User: How can a nanobody grip a surface that mixes charged side chains, small hydrophobic patches and exposed backbone? The target is a rhodanese domain-containing protein from unclassified Gammaproteobacteria.

Target: MLKTLMFVPMFCMAFSAFAETKAPEFIDGTKRVTAEEVVELATNTPDLIIIDARKTSDRESAGWIEGSVGLPDYDTDAESLARHVPSKATPVLFYCNGVKCGRSVKSSKIAIESGYKNIYWFRGGWEEWTEKGMPETH

Starting nanobody: EVQLVESGGGLVQPGGSLRLSCVGSGRTFRNYITGWYRQAPGQEPEFLARITSLGSTAYADSVKGRFTISRDLAKSTVYLQMDYLKPEDTAVYYCNAFDGWSSDAAWGQGTQVTVSS

The two are predicted to dock like this:
């Protein structure tokens, strides 16, 4: 039988079993932070810039972290970062929807390549923020 | 698209005070994060103060207790009150605004502050 065949074919592979990859556990050149650490940073680091790398529609429909700036990954490059993060030493934090979201990974890597020296990455993102009951801005 | 214009800079003696204004045109400031930075020649921009769309403020340690950020939403204006000025405060002062809904960022042209006897 068959079938399986499955199909099988191929095998092809349950490659699709790998298609739901999560963002890496860490990104060299960043400091990974939790929702609680984001709150601590925002309180104790006055010049911190928090960048929401989600699509604009997700930010508008779901809400955002207070004081964060919307800059989707597809609008992020060296020039747009410079307009939003005035100095390479300015602490900057990137987030998106959560552990399955690659947008903040892409934006963080662009910031690393652009020479930013104080990069934080909130891997758990909006999902962790809301799951932990943190304040939401609309 | 918002356009920002700073004013209120000038020459002042040490210990003096100045009030900078940043007037926005176009959209209202209600949903903007606005702030002040300064830059001396050959230096990176230095963060001074920020006020969020909800009214929360933050200050750099170098100016806390001497500088106060405020805003008047009806006039689309952000202010920086600067007291007890020192020669080290000499710089070009810039305001900026980030629209909380879009990726737009705006910067003013800058206003010179010179603290000298």

Reply: It has to cover the nonpolar patches while giving partners to the polar groups it takes out of water. All structures and binding effects here come from a computational model's assessment of the interface, not from measurement. Numbering is sequential along each chain, following no antibody scheme.

User: The first trial is p.Phe98Leu in CDR3, where the phenylalanine rests against target Val69 and His84. What happens?

Reply: The edit is predicted to boost binding, giving the new working design. Leucine keeps both contacts, and binder Ser103 gains a hydrogen bond to target Asp75. A smaller aliphatic side chain may fit this patch better.

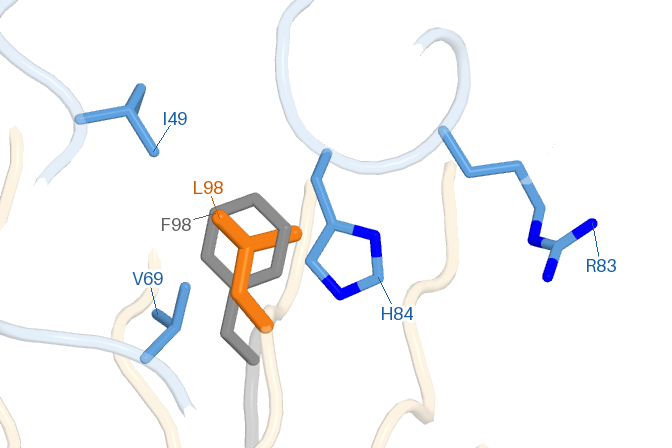
The p.Phe98Leu edit near target Val69 and His84, with the old side chain gray, the new orange and target residues blue. In every panel, a dashed line is a polar contact in that particular model; some don't hold up in repeat predictions, and the text doesn't count them.

User: What about p.Ile33Val with p.Asp99Ser? In CDR1, Ile33 contacts target Gly67 and Val69; in CDR3, Asp99 grazes target Val69 and Gly70.

Reply: This is expected to be a stronger binder, and both edits stay. Valine keeps its partners, while Ser99 forms a backbone-to-backbone hydrogen bond with target Gly70. That pairing may anchor the loop, though neither edit is tested alone.

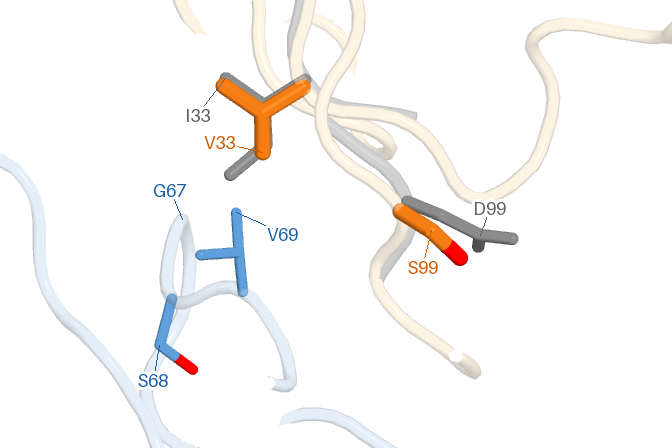
Edits p.Ile33Val and p.Asp99Ser beside target Gly67, Ser68 and Val69.

User: CDR3's Ala105 lies against target Arg83 and His84. How does p.Ala105Trp fare?

Reply: It is predicted to bind worse, so alanine remains. Tryptophan touches the same residues, leaving the decline unexplained by contacts.

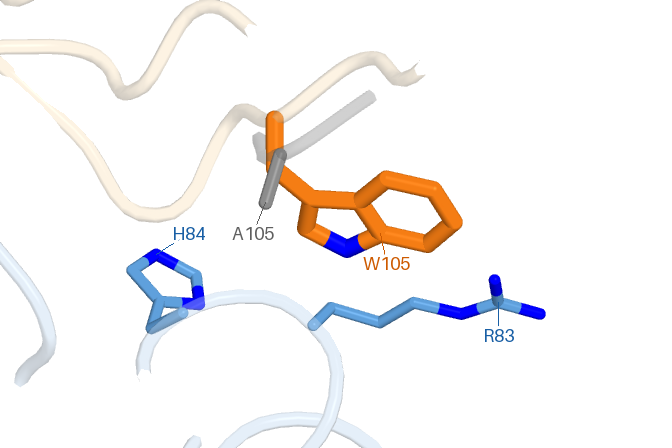
The p.Ala105Trp edit beside target Arg83 and His84.

User: Next come p.Thr52His, p.Leu54Lys, p.Ser102Arg and p.Ser103Glu. In CDR2, Thr52 hydrogen-bonds to target Glu66, which Leu54 also touches; in CDR3, Ser102 skims target Gly70 and Ser103 bonds to target Asp75.

Reply: The predicted effect is strongly negative, and none is kept. Both CDR2 positions lose target Glu66, and Glu103 trades the Asp75 bond for a salt bridge to target Arg83. Lost hydrogen bonds and neighbouring carboxylates may outweigh that bridge.

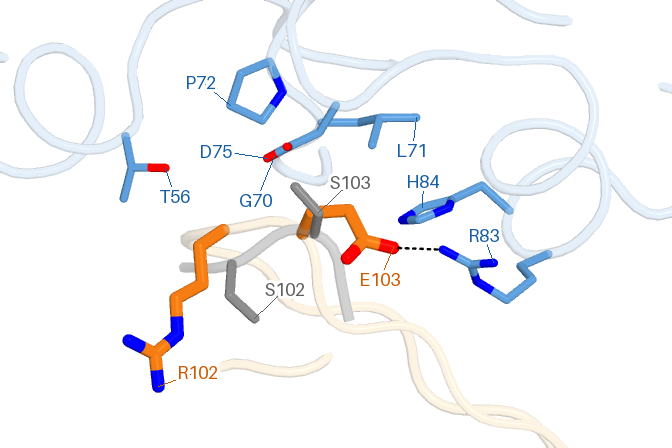
Edits p.Ser103Glu and p.Ser102Arg near target Gly70, Asp75 and Arg83.

User: And p.Leu98Tyr, replacing the leucine against target Val69 and His84?

Reply: By the model, this design is far less likely to bind, so leucine stays. Tyrosine hydrogen-bonds to target Gly67's backbone but leaves His84. Together with the phenylalanine result, this suggests aromatic rings fit less well here.

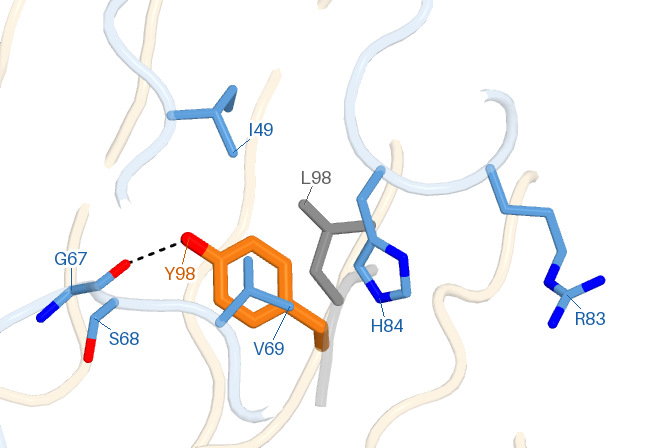
The p.Leu98Tyr edit among target Gly67, Val69 and His84.

User: What do p.Thr52Val and p.Ser103Val do? The old residues hydrogen-bond to target Glu66 and Asp75, respectively.

Reply: They are predicted to diminish binding sharply and are dropped. Both bonds vanish, as does binder Ser99's pairing with target Gly70. Valine resembles threonine in shape but has no hydroxyl, so the target's carboxylates probably miss their donors.

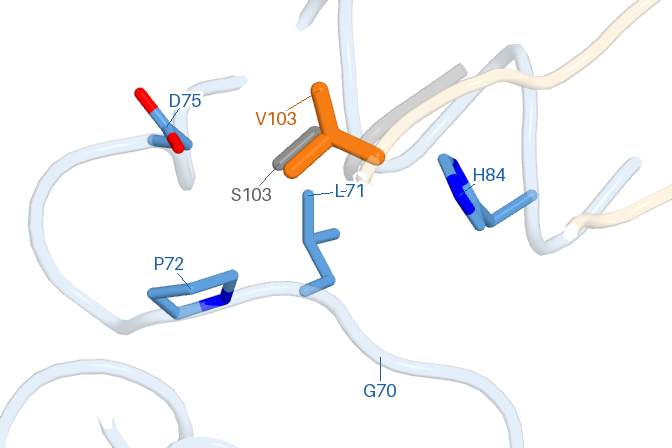
The p.Ser103Val edit near target Leu71 and Asp75.

User: Consider p.Phe29Leu, p.Ser56Thr, p.Gly100Val and p.Trp101Arg. CDR1's Phe29 has no stable contact, and CDR2's Ser56 grazes target Glu66. In CDR3, Gly100's backbone bonds to target Arg59, and Trp101 leans on target Glu60 and Trp64.

Reply: The combination is predicted to bind better and becomes the working design. Val100 keeps the backbone bond, while Arg101 only brushes the target. Binder Pro45 and Arg50 gain contacts with target Pro86 and Asp47, respectively, perhaps reflecting better seating, but no single edit can be credited.

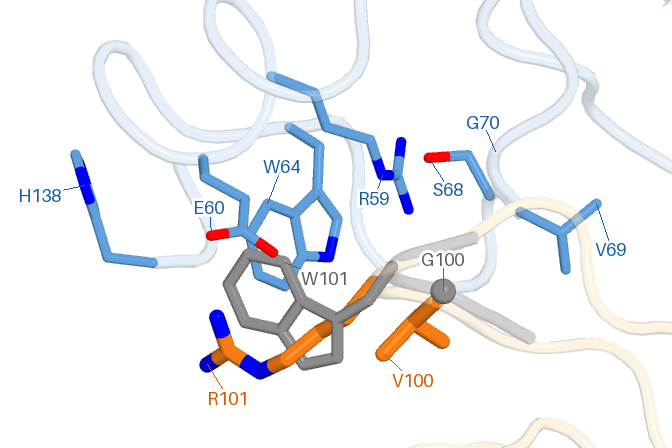
Edits p.Gly100Val and p.Trp101Arg near target Arg59, Glu60 and Trp64.

User: CDR3's Asp104 hardly reaches target His84. What follows from p.Asp104Glu?

Reply: Predicted binding is about the same, and aspartate stays. Glutamate is equally peripheral, which probably makes its extra length unimportant.

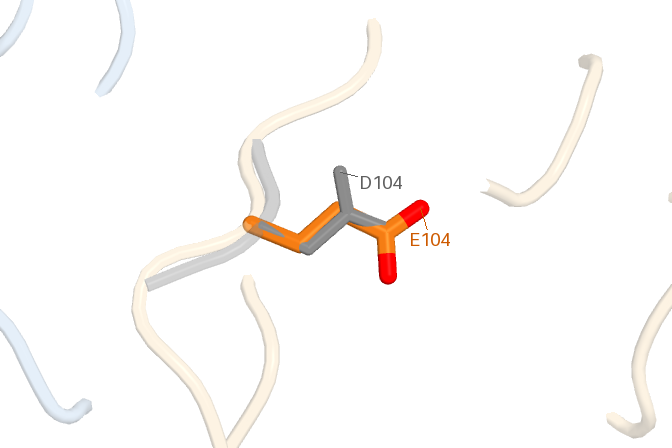
The p.Asp104Glu edit, with no target residue close enough to draw.

User: How about p.Arg30Lys, p.Asn31Asp, p.Ser53Thr and p.Val100Thr? The first three, in CDR1 and CDR2, lack lasting contacts; Val100's backbone bonds to target Arg59.

Reply: The predicted effect is neutral, so the working design stands. Thr100 preserves that bond, which needs no particular side-chain group, and the others remain off the interface.

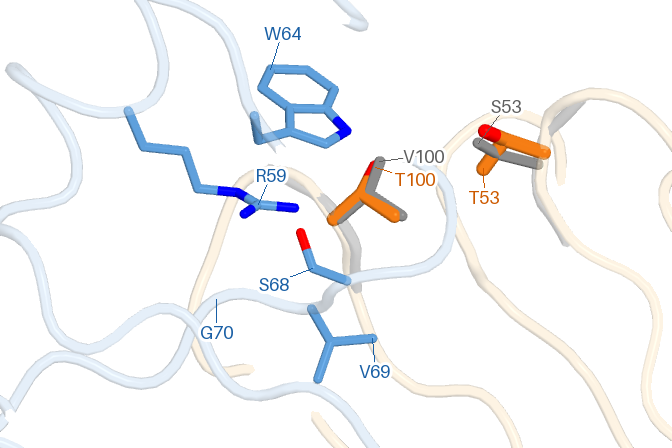
Edits p.Val100Thr and p.Ser53Thr, with target Arg59 and Trp64.

User: Binder Arg101 brushes target Thr56, Glu60, Trp64 and His138. What does p.Arg101Phe do?

Reply: It is expected to bind about equally well and is not adopted. Phenylalanine settles against target Glu60 and Trp64, and its backbone bonds to target Thr56. Added contacts evidently need not improve the prediction.

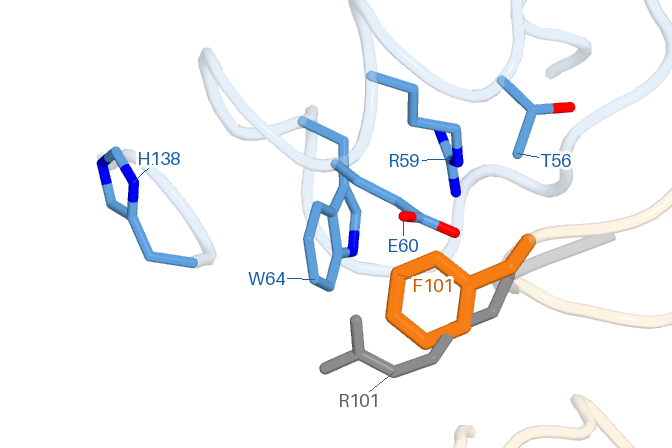
The p.Arg101Phe edit beside target Thr56, Glu60 and Trp64.

User: And p.Thr34Val, at a CDR1 position without a consistent target partner?

Reply: Modelled binding hardly moves, so threonine remains. Valine finds no partner either, which may explain the indifference.

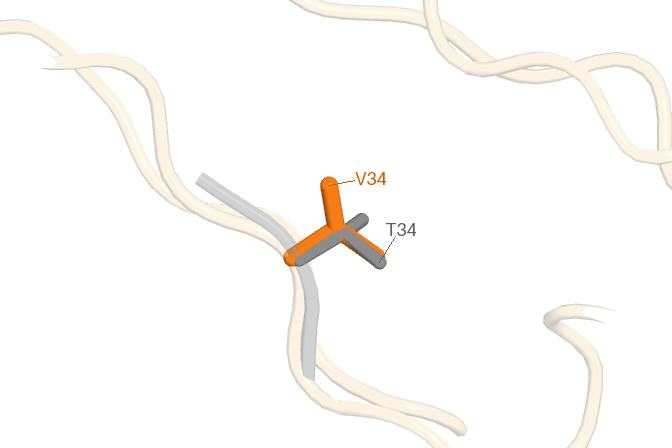
The p.Thr34Val edit, with no target residue within drawing range.

User: CDR1's Thr28 and Asn31 also lack steady contacts. What of p.Thr28Ser with p.Asn31Asp?

Reply: The design is about as likely to bind, by the model, and neither edit is retained. Neither replacement engages the target.

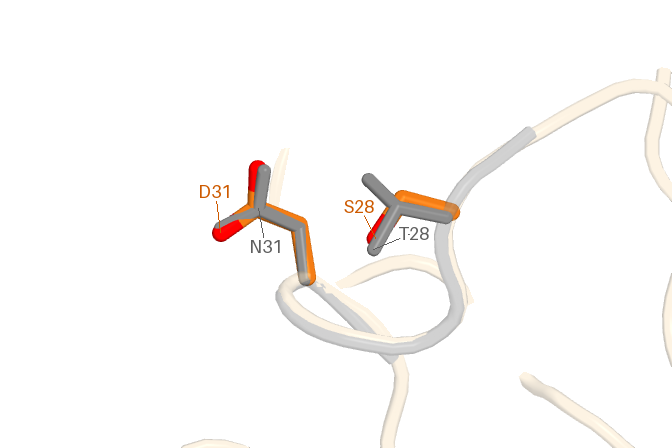
Edits p.Thr28Ser and p.Asn31Asp, with no target residue near enough to show.

User: This trial combines p.Thr52Leu, p.Ser102Phe, p.Asp104Thr and p.Ala105Leu. Thr52 bonds to target Glu66, Ser102 and Asp104 graze target Gly70 and His84, and Ala105 meets target Arg83 and His84.

Reply: A much weaker binder is expected, and the set is discarded. The model cannot place the nanobody reliably, so no contacts can be read. Losing the hydroxyl at 52 and enlarging 105 echo earlier setbacks, but the cause is uncertain.

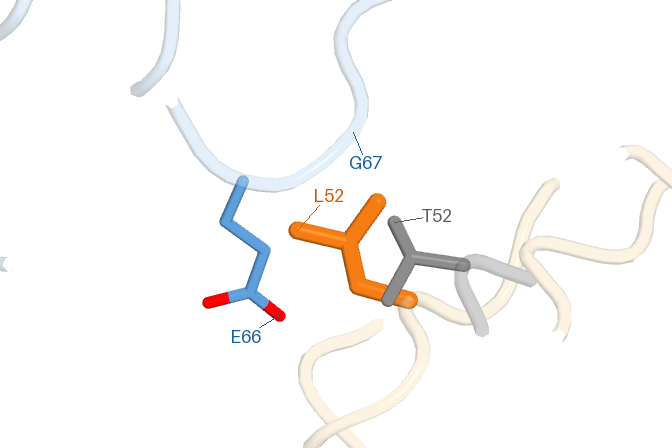
The p.Thr52Leu edit with target Glu66 and Gly67.

User: In CDR2, binder Thr56 and Tyr59 lightly touch target Glu66 and Pro46, respectively. What about p.Thr56Asn with p.Tyr59Leu?

Reply: Binding is predicted to hold level, and neither is carried forward. Asn56 hydrogen-bonds to target Glu66, and binder Arg101 forms a salt bridge with target Glu60. These may merely replace interactions with water.

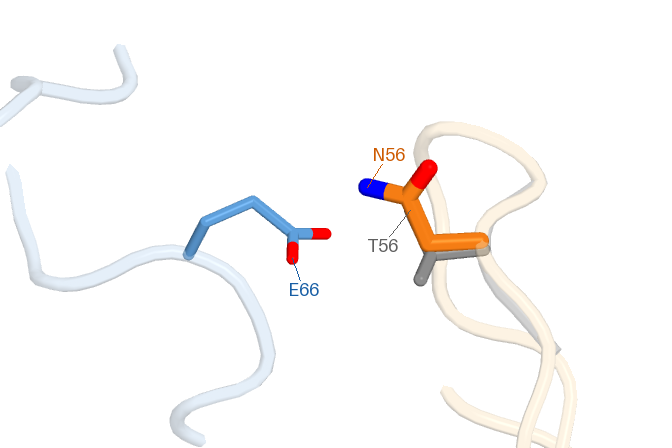
The binder's p.Thr56Asn edit beside target Glu66.

User: CDR2's Arg50 hydrogen-bonds to the backbone of target Pro46 and Leu48 and contacts Asp47. How does p.Arg50Phe compare?

Reply: It is predicted to diminish binding, so arginine stays. Phenylalanine scarcely reaches target Pro46, and binder Thr52 and Ala58 lose packing. The ring cannot donate hydrogen bonds to backbone carbonyls, a likely cause.

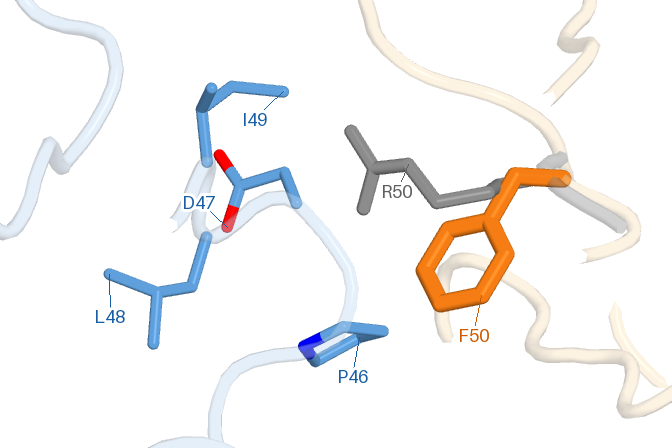
The p.Arg50Phe edit near target Pro46, Asp47 and Leu48.

User: Now take p.Thr56Ser, p.Leu98Tyr, p.Ser99Glu and p.Val100Gly. Binder Thr56 skims target Glu66, Leu98 covers target Val69 and His84, and the backbones of Ser99 and Val100 bond to target Gly70 and Arg59.

Reply: This design is predicted to bind far worse and is set aside. Tyr98 again leaves target His84, Glu99 loses target Gly70, and binder Ser103 releases target Asp75. Given its result alone, tyrosine could account for much of this.

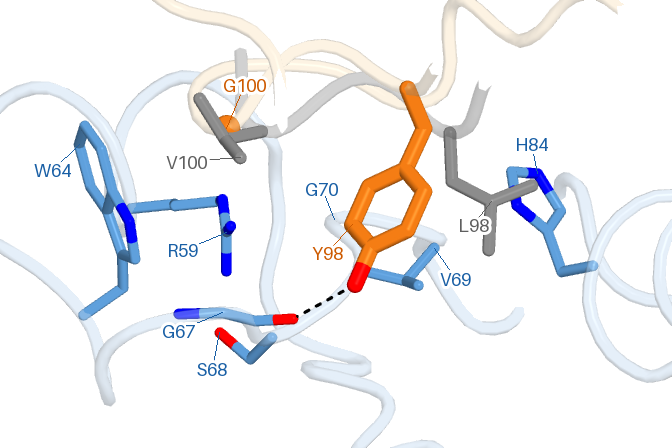
Edits p.Leu98Tyr and p.Val100Gly near target Arg59, Val69 and His84.

User: What about p.Arg50Lys, p.Ala58Leu, p.Val100Tyr and p.Arg101Tyr? Arg50 holds target Pro46 through Leu48, Ala58 touches target Pro46, Val100 bonds to target Arg59, and Arg101 grazes target Glu60 and Trp64.

Reply: Binding is much less likely, by the model, and the working design is unchanged. Lysine keeps the backbone bonds and both tyrosines find contacts, but packing is lost between position 50 and target Asp47, and between binder Thr52 and target Glu66 and Gly67. The added bulk may displace CDR2.

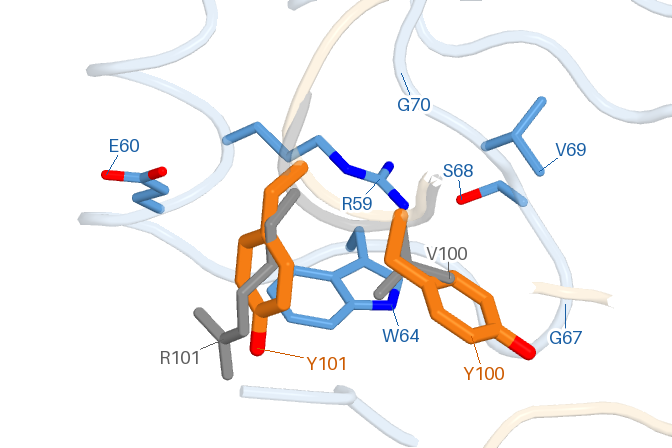
Edits p.Val100Tyr and p.Arg101Tyr near target Glu60, Trp64, Gly67 and Ser68.

User: And p.Tyr59Phe, p.Ser102Gly, p.Ser103Asp and p.Ala105Leu? Binder Tyr59 and Ser102 brush target Pro46 and Gly70, Ser103 bonds to target Asp75, and Ala105 sits against target Arg83 and His84.

Reply: The predicted effect is heavily negative, so all are rejected. The nanobody shifts, and Asp103 loses the Asp75 bond and lands near target Glu60. Charge repulsion may outweigh the new backbone bonds from binder Gly102 and Leu105.

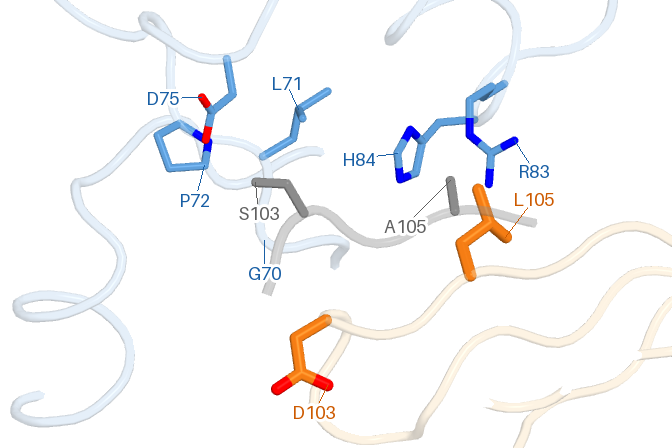
Edits p.Ala105Leu and p.Ser103Asp with target Asp75, Arg83 and His84.

User: Which design is best overall?

Reply: The working design, carrying p.Phe29Leu, p.Ile33Val, p.Ser56Thr, p.Phe98Leu, p.Asp99Ser, p.Gly100Val and p.Trp101Arg, is predicted to bind far better than the start, with a confidently modelled interface.

Final sequence: EVQLVESGGGLVQPGGSLRLSCVGSGRTLRNYVTGWYRQAPGQEPEFLARITSLGTTAYADSVKGRFTISRDLAKSTVYLQMDYLKPEDTAVYYCNALSVRSSDAAWGQGTQVTVSS

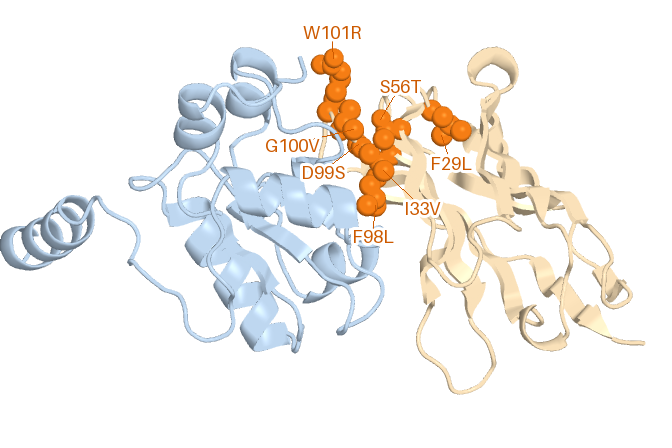
The final complex, with the target pale blue, the binder pale orange and side chains differing from the start as orange spheres.

User: What does this target want from a binder?

Reply: The predictions favor modest aliphatic side chains around target Val69 and His84, supplied by binder Val33, Leu98 and Ala105. They also favor hydrogen-bond donors: Arg50 for the target backbone at Pro46 and Leu48, and probably the hydroxyls of Thr52 and Ser103 for target Glu66 and Asp75, although those two change only alongside other edits.

Binder Ser99 and Val100 contribute through their backbones, while position 101 accepts arginine or phenylalanine. Framework Tyr37, Pro45 and Trp107 cover target Pro86, and Phe47 covers target Pro46, but their preferences are untested.

The predictions argue against aromatic rings at binder positions 50 and 98, bulk at 105, acids at 103 and giving up the hydroxyl at 52.